Designing a minibinder against an antibiotic biosynthesis monooxygenase

The target is an antibiotic biosynthesis monooxygenase from Kouleothrix sp., or possibly one domain of it. Its site comprises a helical stretch, nearby loops and a strand.

Target sequence: MIALTVSIEVLPEHIDAFIAATLANAHGARSEPGNLRFDVLRAEDNPQHFTLYEVYASAEALAAHRETPHYQRWLADVTPWMARPRTRVISQLLFFGDAAIH

Starting binder, a helical minibinder of 78 residues: SSFEKFREATAALYEIVKASGDEEAERVFNKFVQEIVSLFEEEDLSAEAIKARAEEYAERYGGEPAEILRAFIKKVLN

The two are predicted to dock like this:
């Protein structure tokens, strides 16, 4: 399992549009067979700062996510709203706190 | 900055691509945007580096995708 942490700074006038587009992408990602988690986080002390926390079954599953139409549309939609290039960290998943939802 | 030029060109040209209804042009444009975003994650790209990648995509695909990418280059360089 691979974890992905994405940090995005959003221009203030585009925050509402960014949230809407990113929640739509999150729902698309959760329909992918290889996506195990997709959380959208907004920093309380910096409301322009967002974190996406994603878990994929494998490197192949992450690569498949990047080929989906919903991801590619999301990226084209939101890139103009970013104050600076996003950052990404790929991590080994050492503990998965949500293995099943009941 | 070159990132600001890139995002402005993306905003302008993505609206044109969506309005065209040309699914291949949209797919190619979106893959190009994805590649440039990935490169910016590693380093600050120059406008010339962005142009070089857009020219590669324009040569590879031809047609409407190539026309859109040539317009993209003009916006990034201006």
């Amino acid at each position: 399992m691979i974890a992905l942490t994405v940090s995005i700074e959003v221009l203030p006038e585009h925050i509402d549009a960014f949230i809407a587009a990113t929640l739509a992408n999150a729902h698309g990602a959760r329909s992918e067979p290889g996506n195990l988690r997709f959380d959208v986080l907004r920093a309380e002390d910096n409301p322009q700062h967002f974190t996406l926390y994603e878990v994929y079954a494998s490197a192949e599953a992450l690569a498949a996510h990047r080929e989906t139409p919903h991801y590619q549309r999301w990226l084209a939609d939101v890139t103009p709203w970013m104050a600076r290039p996003r950052t990404r960290v790929i991590s080994q998943l050492l503990f998965f706190g949500d293995a099943a939802i009941h | 900055s070159s990132f600001e030029k890139f995002r402005e060109a993306t905003a302008a040209l993505y609206e044109i691509v969506k309005a065209s209804g040309d699914e291949e042009a949209e797919r190619v444009f979106n893959k190009f945007v994805q590649e440039i975003v990935s490169l910016f994650e590693e380093e600050d790209l120059s406008a010339e580096a962005i142009k070089a990648r857009a020219e590669e995509y324009a040569e590879r695909y031809g047609g409407e995708p190539a026309e859109i990418l040539r317009a993209f280059i003009k916006k990034v360089l201006n």

The binder's first helix lies against the target's Ala76, Asp77, Thr79, Pro80 and the loop from Met82 to Pro85. Its second faces Leu75 and polar target residues including Arg66, Gln72, Arg86 and Arg88.

All structures and binding effects here come from computation, not measurement. Substitutions are always in the binder, and each candidate is built on and compared with the current lead, initially the starting design.

Q: What does Lys18Ser + Val37Ala + Phe40Leu do?

A: Predicted affinity is much lower. Ser18 gives up lysine's salt bridge to the target's Asp77, Ala37 keeps Leu75 but loses Arg86, and Leu40 only grazes Pro85. Despite new contacts elsewhere, all three smaller side chains lose something, so the blame cannot be apportioned.

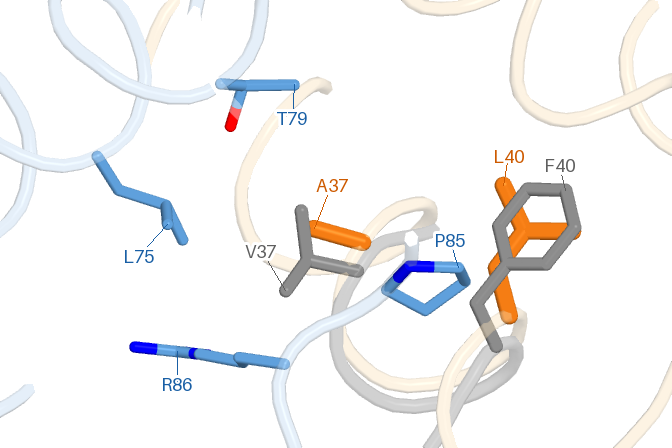
Val37Ala and Phe40Leu near the target's Leu75, Pro85 and Arg86, with old side chains gray, new ones orange and target residues blue. These views use one predicted model apiece and draw its polar contacts as dashes; the discussion ignores those that don't recur across predictions.

Q: How does Arg7Lys + Val37Ile + Phe40Trp fare?

A: It is predicted to weaken binding greatly. All three positions keep their target partners, and Lys7 adds Thr79. The binder's Gln34 gains contact with the target's Arg66 but loses its hydrogen bond to Gln72. These modest shifts do not explain so large a drop.

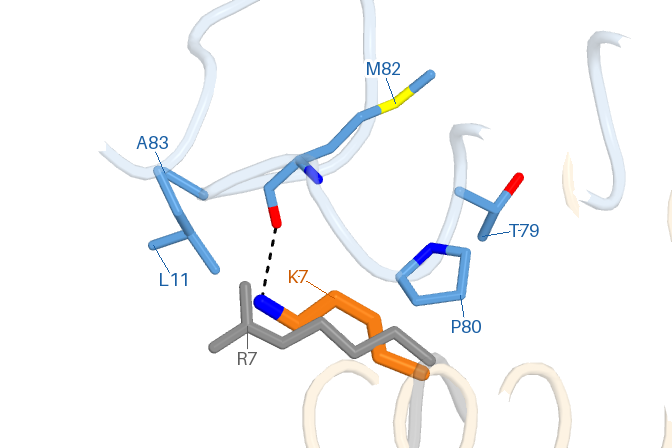
Arg7Lys beside the target's Thr79, Pro80 and Met82.

Q: What about Thr10Tyr alone?

A: This is expected to hurt badly. Threonine rests against the target's Pro80, while tyrosine also reaches Thr79 and hydrogen bonds to the Ala76 backbone. However, the binder loses its salt bridges to Asp77 and Glu67 and its Asn30 contact with Gln72. The bulky ring may push the helices out of position.

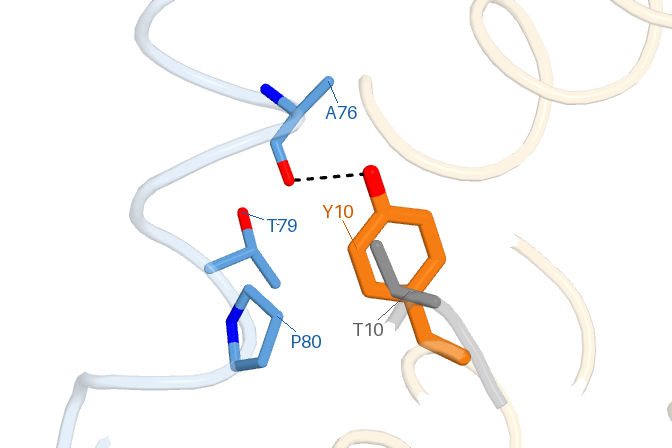
Thr10Tyr with the target's Ala76, Thr79 and Pro80.

Q: What follows from Phe6Ala + Val37Ile + Glu41Leu?

A: Predicted affinity falls sharply, and the binder cannot be placed reliably, so its new contacts are unknown. The candidate removes the ring lying against the target's Thr79 and the charge paired with Arg86 and Arg88, while enlarging a neighbour of Leu75. Any of these could contribute.

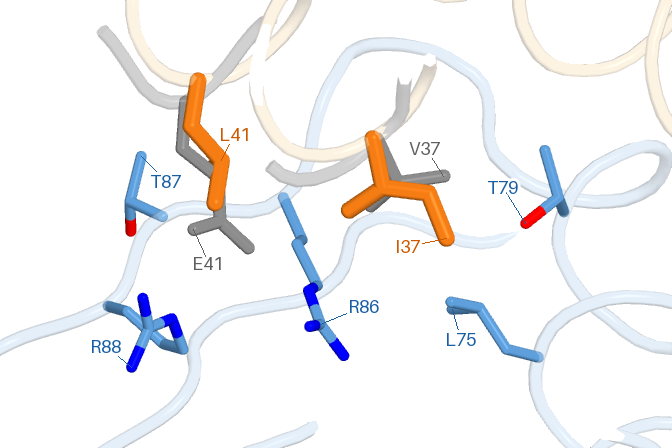
Val37Ile and Glu41Leu, overlaid on the earlier design's pose, near the target's Leu75, Arg86 and Arg88.

Q: What happens with Glu41Thr?

A: It is expected to reduce affinity greatly. Glutamate forms salt bridges with the target's Arg86 and Arg88, whereas short, neutral threonine just brushes Arg86. Both reach and negative charge appear to matter here.

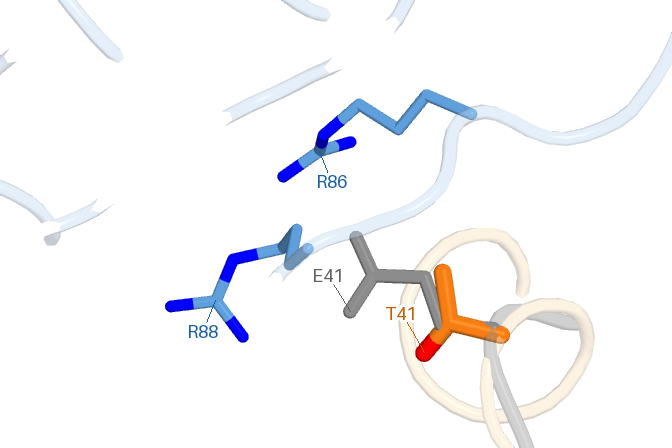
Glu41Thr facing the target's Arg86 and Arg88.

Q: And Val37Leu?

A: Predicted affinity is far lower. Leucine keeps the target's Leu75 but trades Arg86 for Thr79. Although other contacts appear, the binder's Lys18 loses its salt bridge to Asp77, and its Gln34 loses the hydrogen bond to Gln72. Valine's compact shape may seat the helix better.

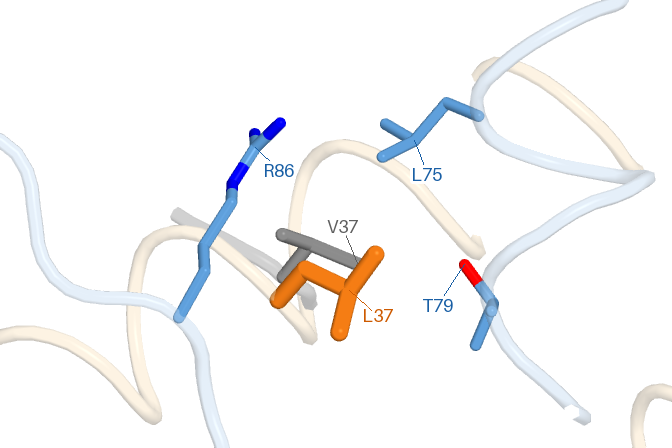
Val37Leu among the target's Leu75, Thr79 and Arg86.

Q: How does Glu41Val compare?

A: It is predicted to weaken binding severely. Valine cannot pair with the target's Arg86 and Arg88 and scarcely reaches them, and contacts with Gln72 and Glu67 also lapse. As with threonine, the missing carboxylate is the likely cause.

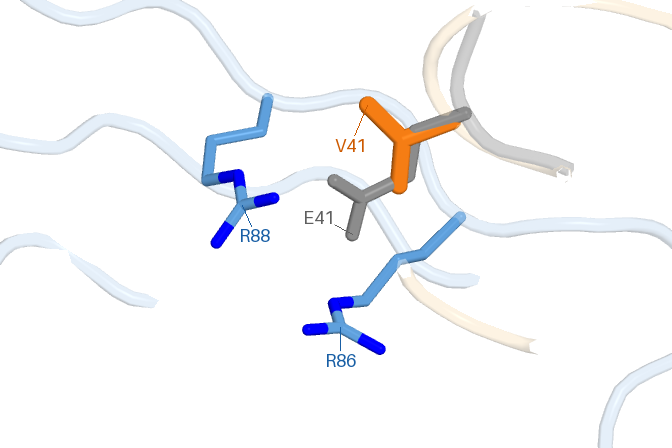
Glu41Val opposite the target's Arg86 and Arg88.

Q: What does Asn30Gln bring?

A: It is expected to help, and the candidate becomes the current lead. Both amides lie against the target's Gln72, and the binder's Val37 now also meets Thr79. The extra methylene may allow a more comfortable fit, though the contacts offer little explanation.

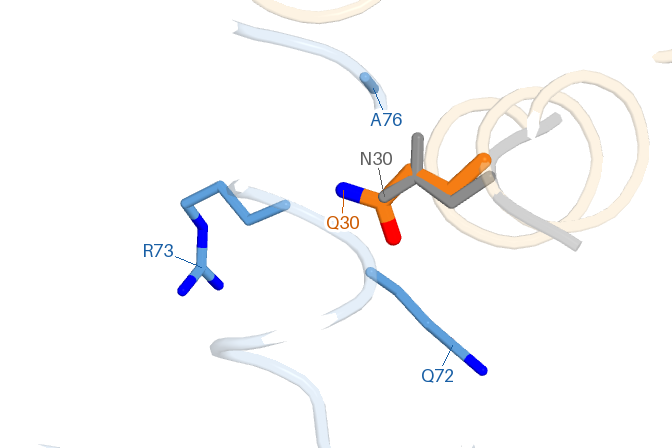
Asn30Gln near the target's Gln72, Arg73 and Ala76.

Q: What is the effect of Glu41Trp?

A: Predicted affinity is lower. Tryptophan spreads across the target's Arg66, Arg86 and Arg88 and hydrogen bonds to the Arg86 backbone, but the salt bridges vanish, and the binder's Val37 loses Thr79 and Arg86. A broad ring seems to compensate only partly for the lost charge.

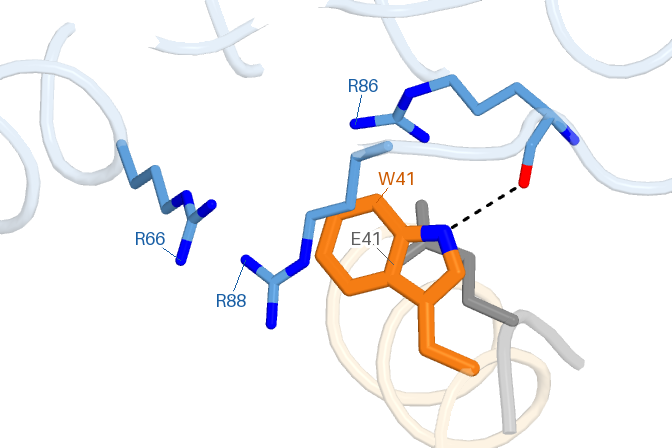
Glu41Trp with the target's Arg66, Arg86 and Arg88.

Q: Where does Ser38Asp take the design?

A: It is predicted to strengthen binding, so it joins Gln30 in the current lead. Serine's hydrogen bond to the target's Arg66 gives way to salt bridges with Arg66 and Arg86. One helical turn from the binder's Glu41, another carboxylate plausibly complements this positive patch.

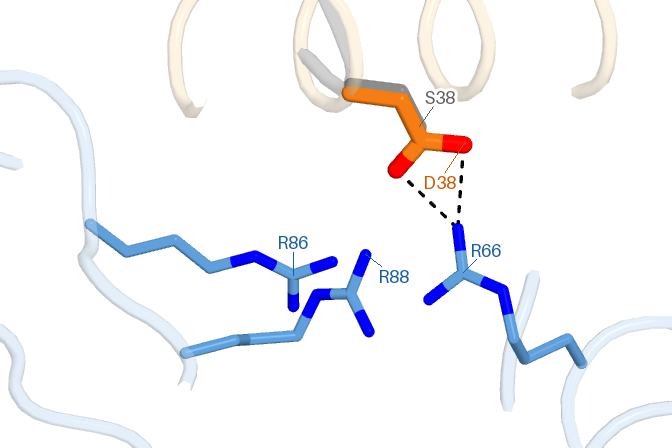
Ser38Asp facing the target's Arg66, Arg86 and Arg88.

Q: What comes of Phe40Tyr + Glu41Val + Ile73Val?

A: The combination is expected to hurt greatly. Tyr40 still covers the target's Pro85, and binder position 73, in the fourth helix, makes no lasting target contact either way. Val41 touches Arg88 but forfeits the salt bridges. Its earlier result as a single substitution makes it the main suspect, without clearing the others.

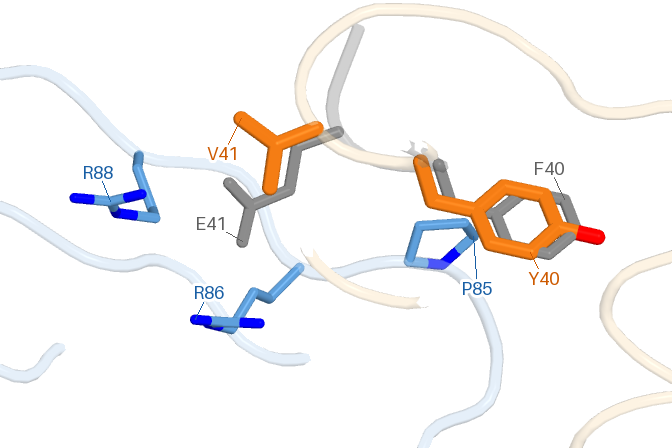
Phe40Tyr and Glu41Val beside the target's Pro85, Arg86 and Arg88.

Q: What about Phe40His?

A: Predicted affinity drops steeply. Phenylalanine sits against the target's Pro85, which histidine hardly meets, and the binder's salt bridge to Glu67 is among the other losses. A smaller, more polar ring probably covers proline's nonpolar face poorly.

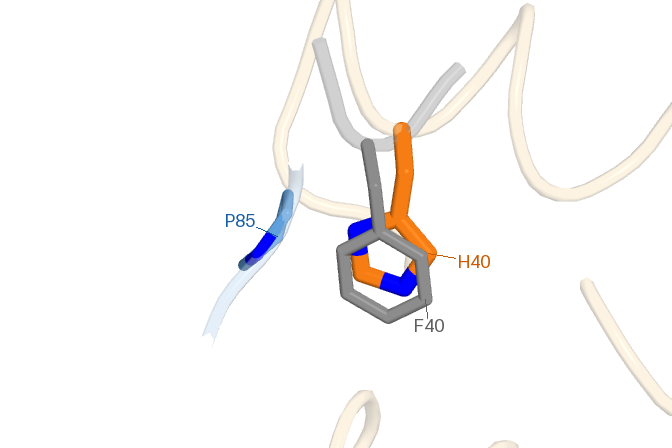
Phe40His next to the target's Pro85.

Q: How does Tyr14Leu fare?

A: Predicted affinity is about the same, and the current lead stays. Leucine contacts the target's Ala76 and Asp77 just as tyrosine does, suggesting that nonpolar bulk suffices without the ring or hydroxyl.

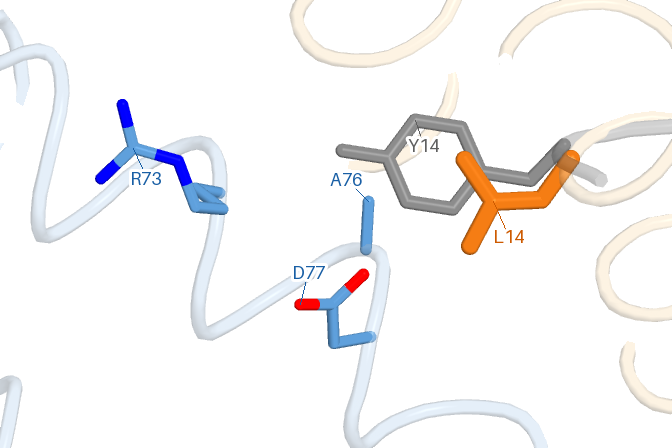
Tyr14Leu by the target's Ala76 and Asp77.

Q: What does Ala11Val do?

A: It is predicted to weaken binding greatly. Both side chains touch the target's Pro80, and the binder even gains contacts with Thr79 and Ala76. The contacts leave the drop unexplained, though branched valine may crowd the proline or suit the helix less well.

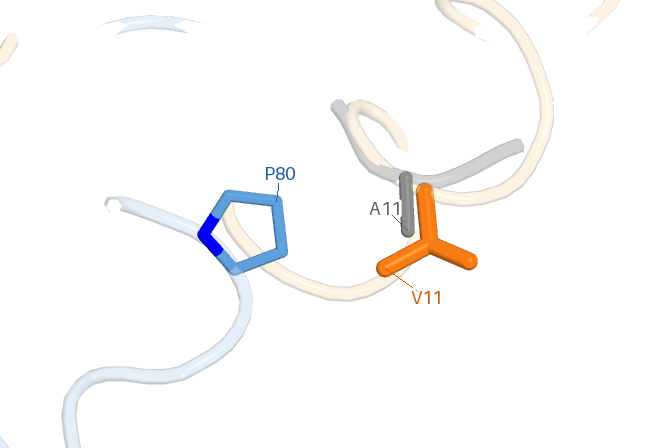
Ala11Val against the target's Pro80.

Q: And Tyr14Arg?

A: This is expected to reduce affinity markedly. Arginine gains a salt bridge to the target's Asp77 but leaves Ala76. Since the binder's Lys18 already pairs with Asp77, another positive charge may be worth less than the nonpolar cover that tyrosine or leucine provides.

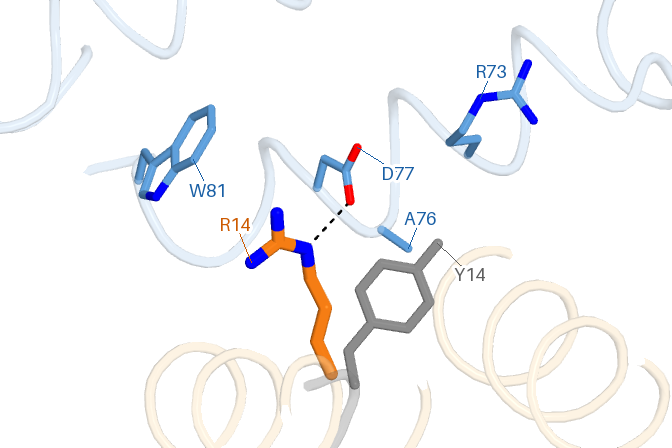
Tyr14Arg near the target's Arg73, Ala76 and Asp77.

Q: What happens with Arg7Gln?

A: Predicted affinity is essentially unchanged, so the current lead keeps arginine. Glutamine loses the target's Leu11, retains Pro80 and the Met82 backbone hydrogen bond, and swaps a backbone bond to Ala83 for one to Thr79. A few contacts lapse elsewhere. Hydrogen bonding here apparently needs no positive charge.

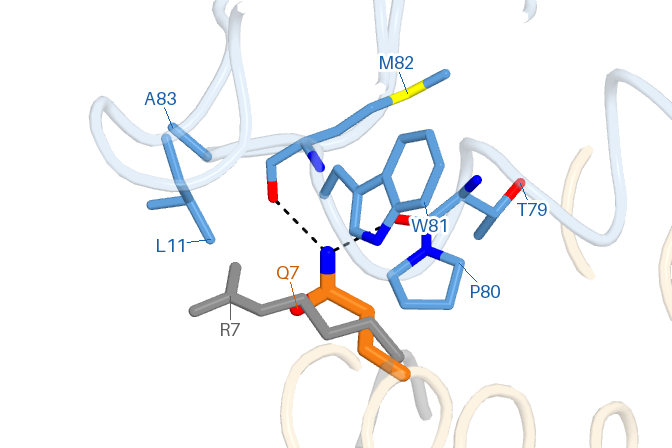
Arg7Gln with the target's Thr79, Pro80, Met82 and Ala83.

Q: What results from Phe3Leu + Lys18Asp + Val37Leu?

A: Predicted affinity is far lower, and no dependable bound arrangement emerges. The candidate removes a ring that lay against the target's Met82 loop, puts a negative charge where lysine paired with Asp77, and repeats Val37Leu, already predicted to hurt. Their shares cannot be separated.

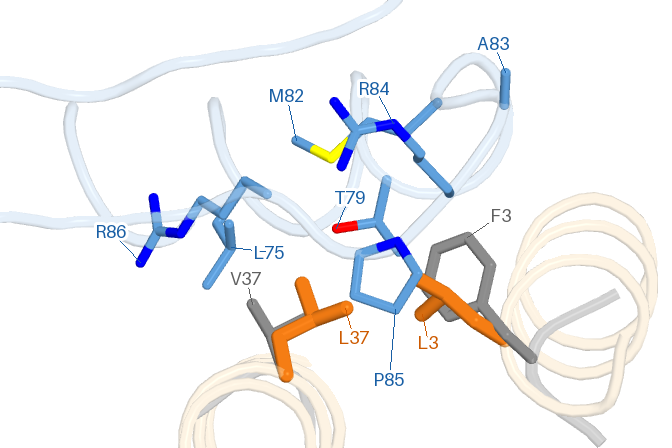
Phe3Leu and Val37Leu, overlaid on the earlier design's pose, near the target's Leu75, Met82 and Pro85.

Q: What about Phe3Trp + Tyr14Leu + Val76Leu?

A: Together they are expected to enhance affinity, and all enter the current lead. Trp3 keeps the target's Met82, Arg84 and Pro85, adds Thr79, and hydrogen bonds to the Met82 backbone, while the binder's Arg7 shifts its hydrogen bonding to the Pro80 backbone. Leu14 preserves tyrosine's contacts, and binder position 76, in the fourth helix, remains off the interface. Tryptophan is a plausible contributor, but no candidate isolates it.

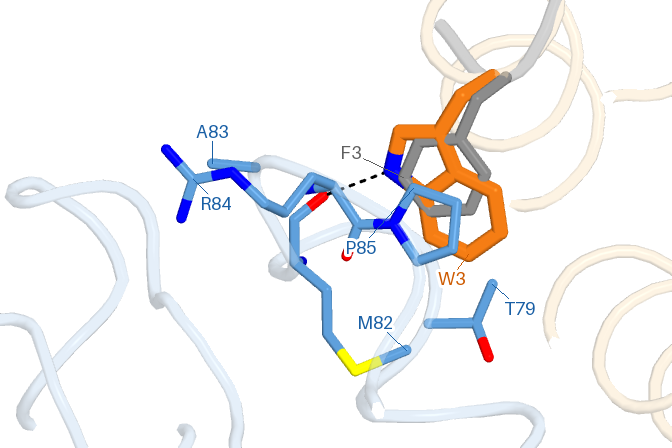
Phe3Trp beside the target's Thr79, Met82, Arg84 and Pro85.

Q: What does Thr10Met do?

A: It is expected to hurt considerably. Methionine only skims the target's Pro80, and the binder loses the Leu14 contact with Ala76, the Arg7 hydrogen bond to Pro80 and the Asp38 salt bridge to Arg86. As with tyrosine, a larger side chain seems to disturb the fit.

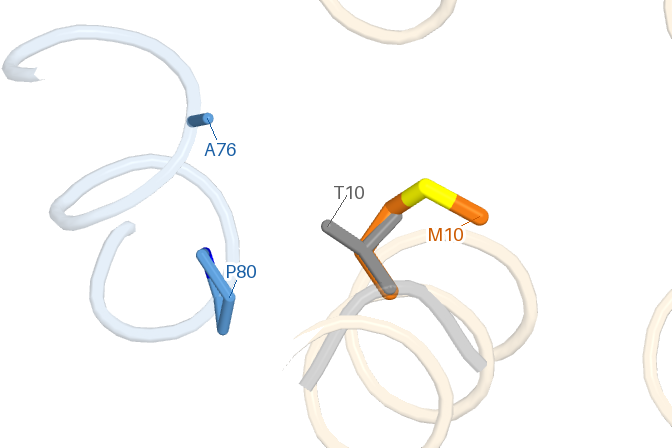
Thr10Met near the target's Ala76 and Pro80.

The best design carries Phe3Trp + Tyr14Leu + Asn30Gln + Ser38Asp + Val76Leu. Its interface is modelled with confidence, and its predicted affinity is far higher than the starting binder's.

Final sequence: SSWEKFREATAALLEIVKASGDEEAERVFQKFVQEIVDLFEEEDLSAEAIKARAEEYAERYGGEPAEILRAFIKKLLN

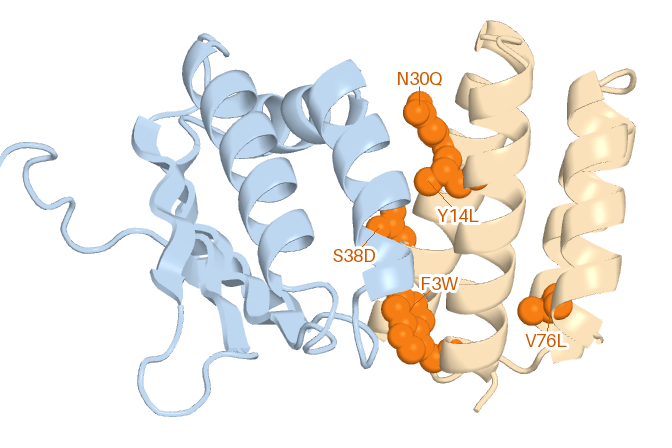
The final complex, with the target pale blue, the binder pale orange and side chains that differ from the start as orange spheres.

For this target, the predictions favor acidic binder residues, Asp38 and Glu41, facing the target's Arg66, Arg86 and Arg88. They favor aromatic cover for the loop around the target's Met82 and Pro85, supplied by Trp3 and Phe40, and compact side chains in the middle: Thr10 and Ala11 against the target's Pro80, and Val37 against its Leu75. Binder position 30 prefers glutamine to asparagine, position 14 accepts tyrosine or leucine, and position 7 accepts arginine or glutamine. The binder's Phe6, Lys18, Lys31 and Gln34 also hold contacts, though none is tested alone.

The predictions argue against removing the charge at binder position 41, enlarging positions 10, 11 or 37, and placing histidine at 40 or arginine at 14. A new contact appears worthwhile only when the surrounding fit survives it.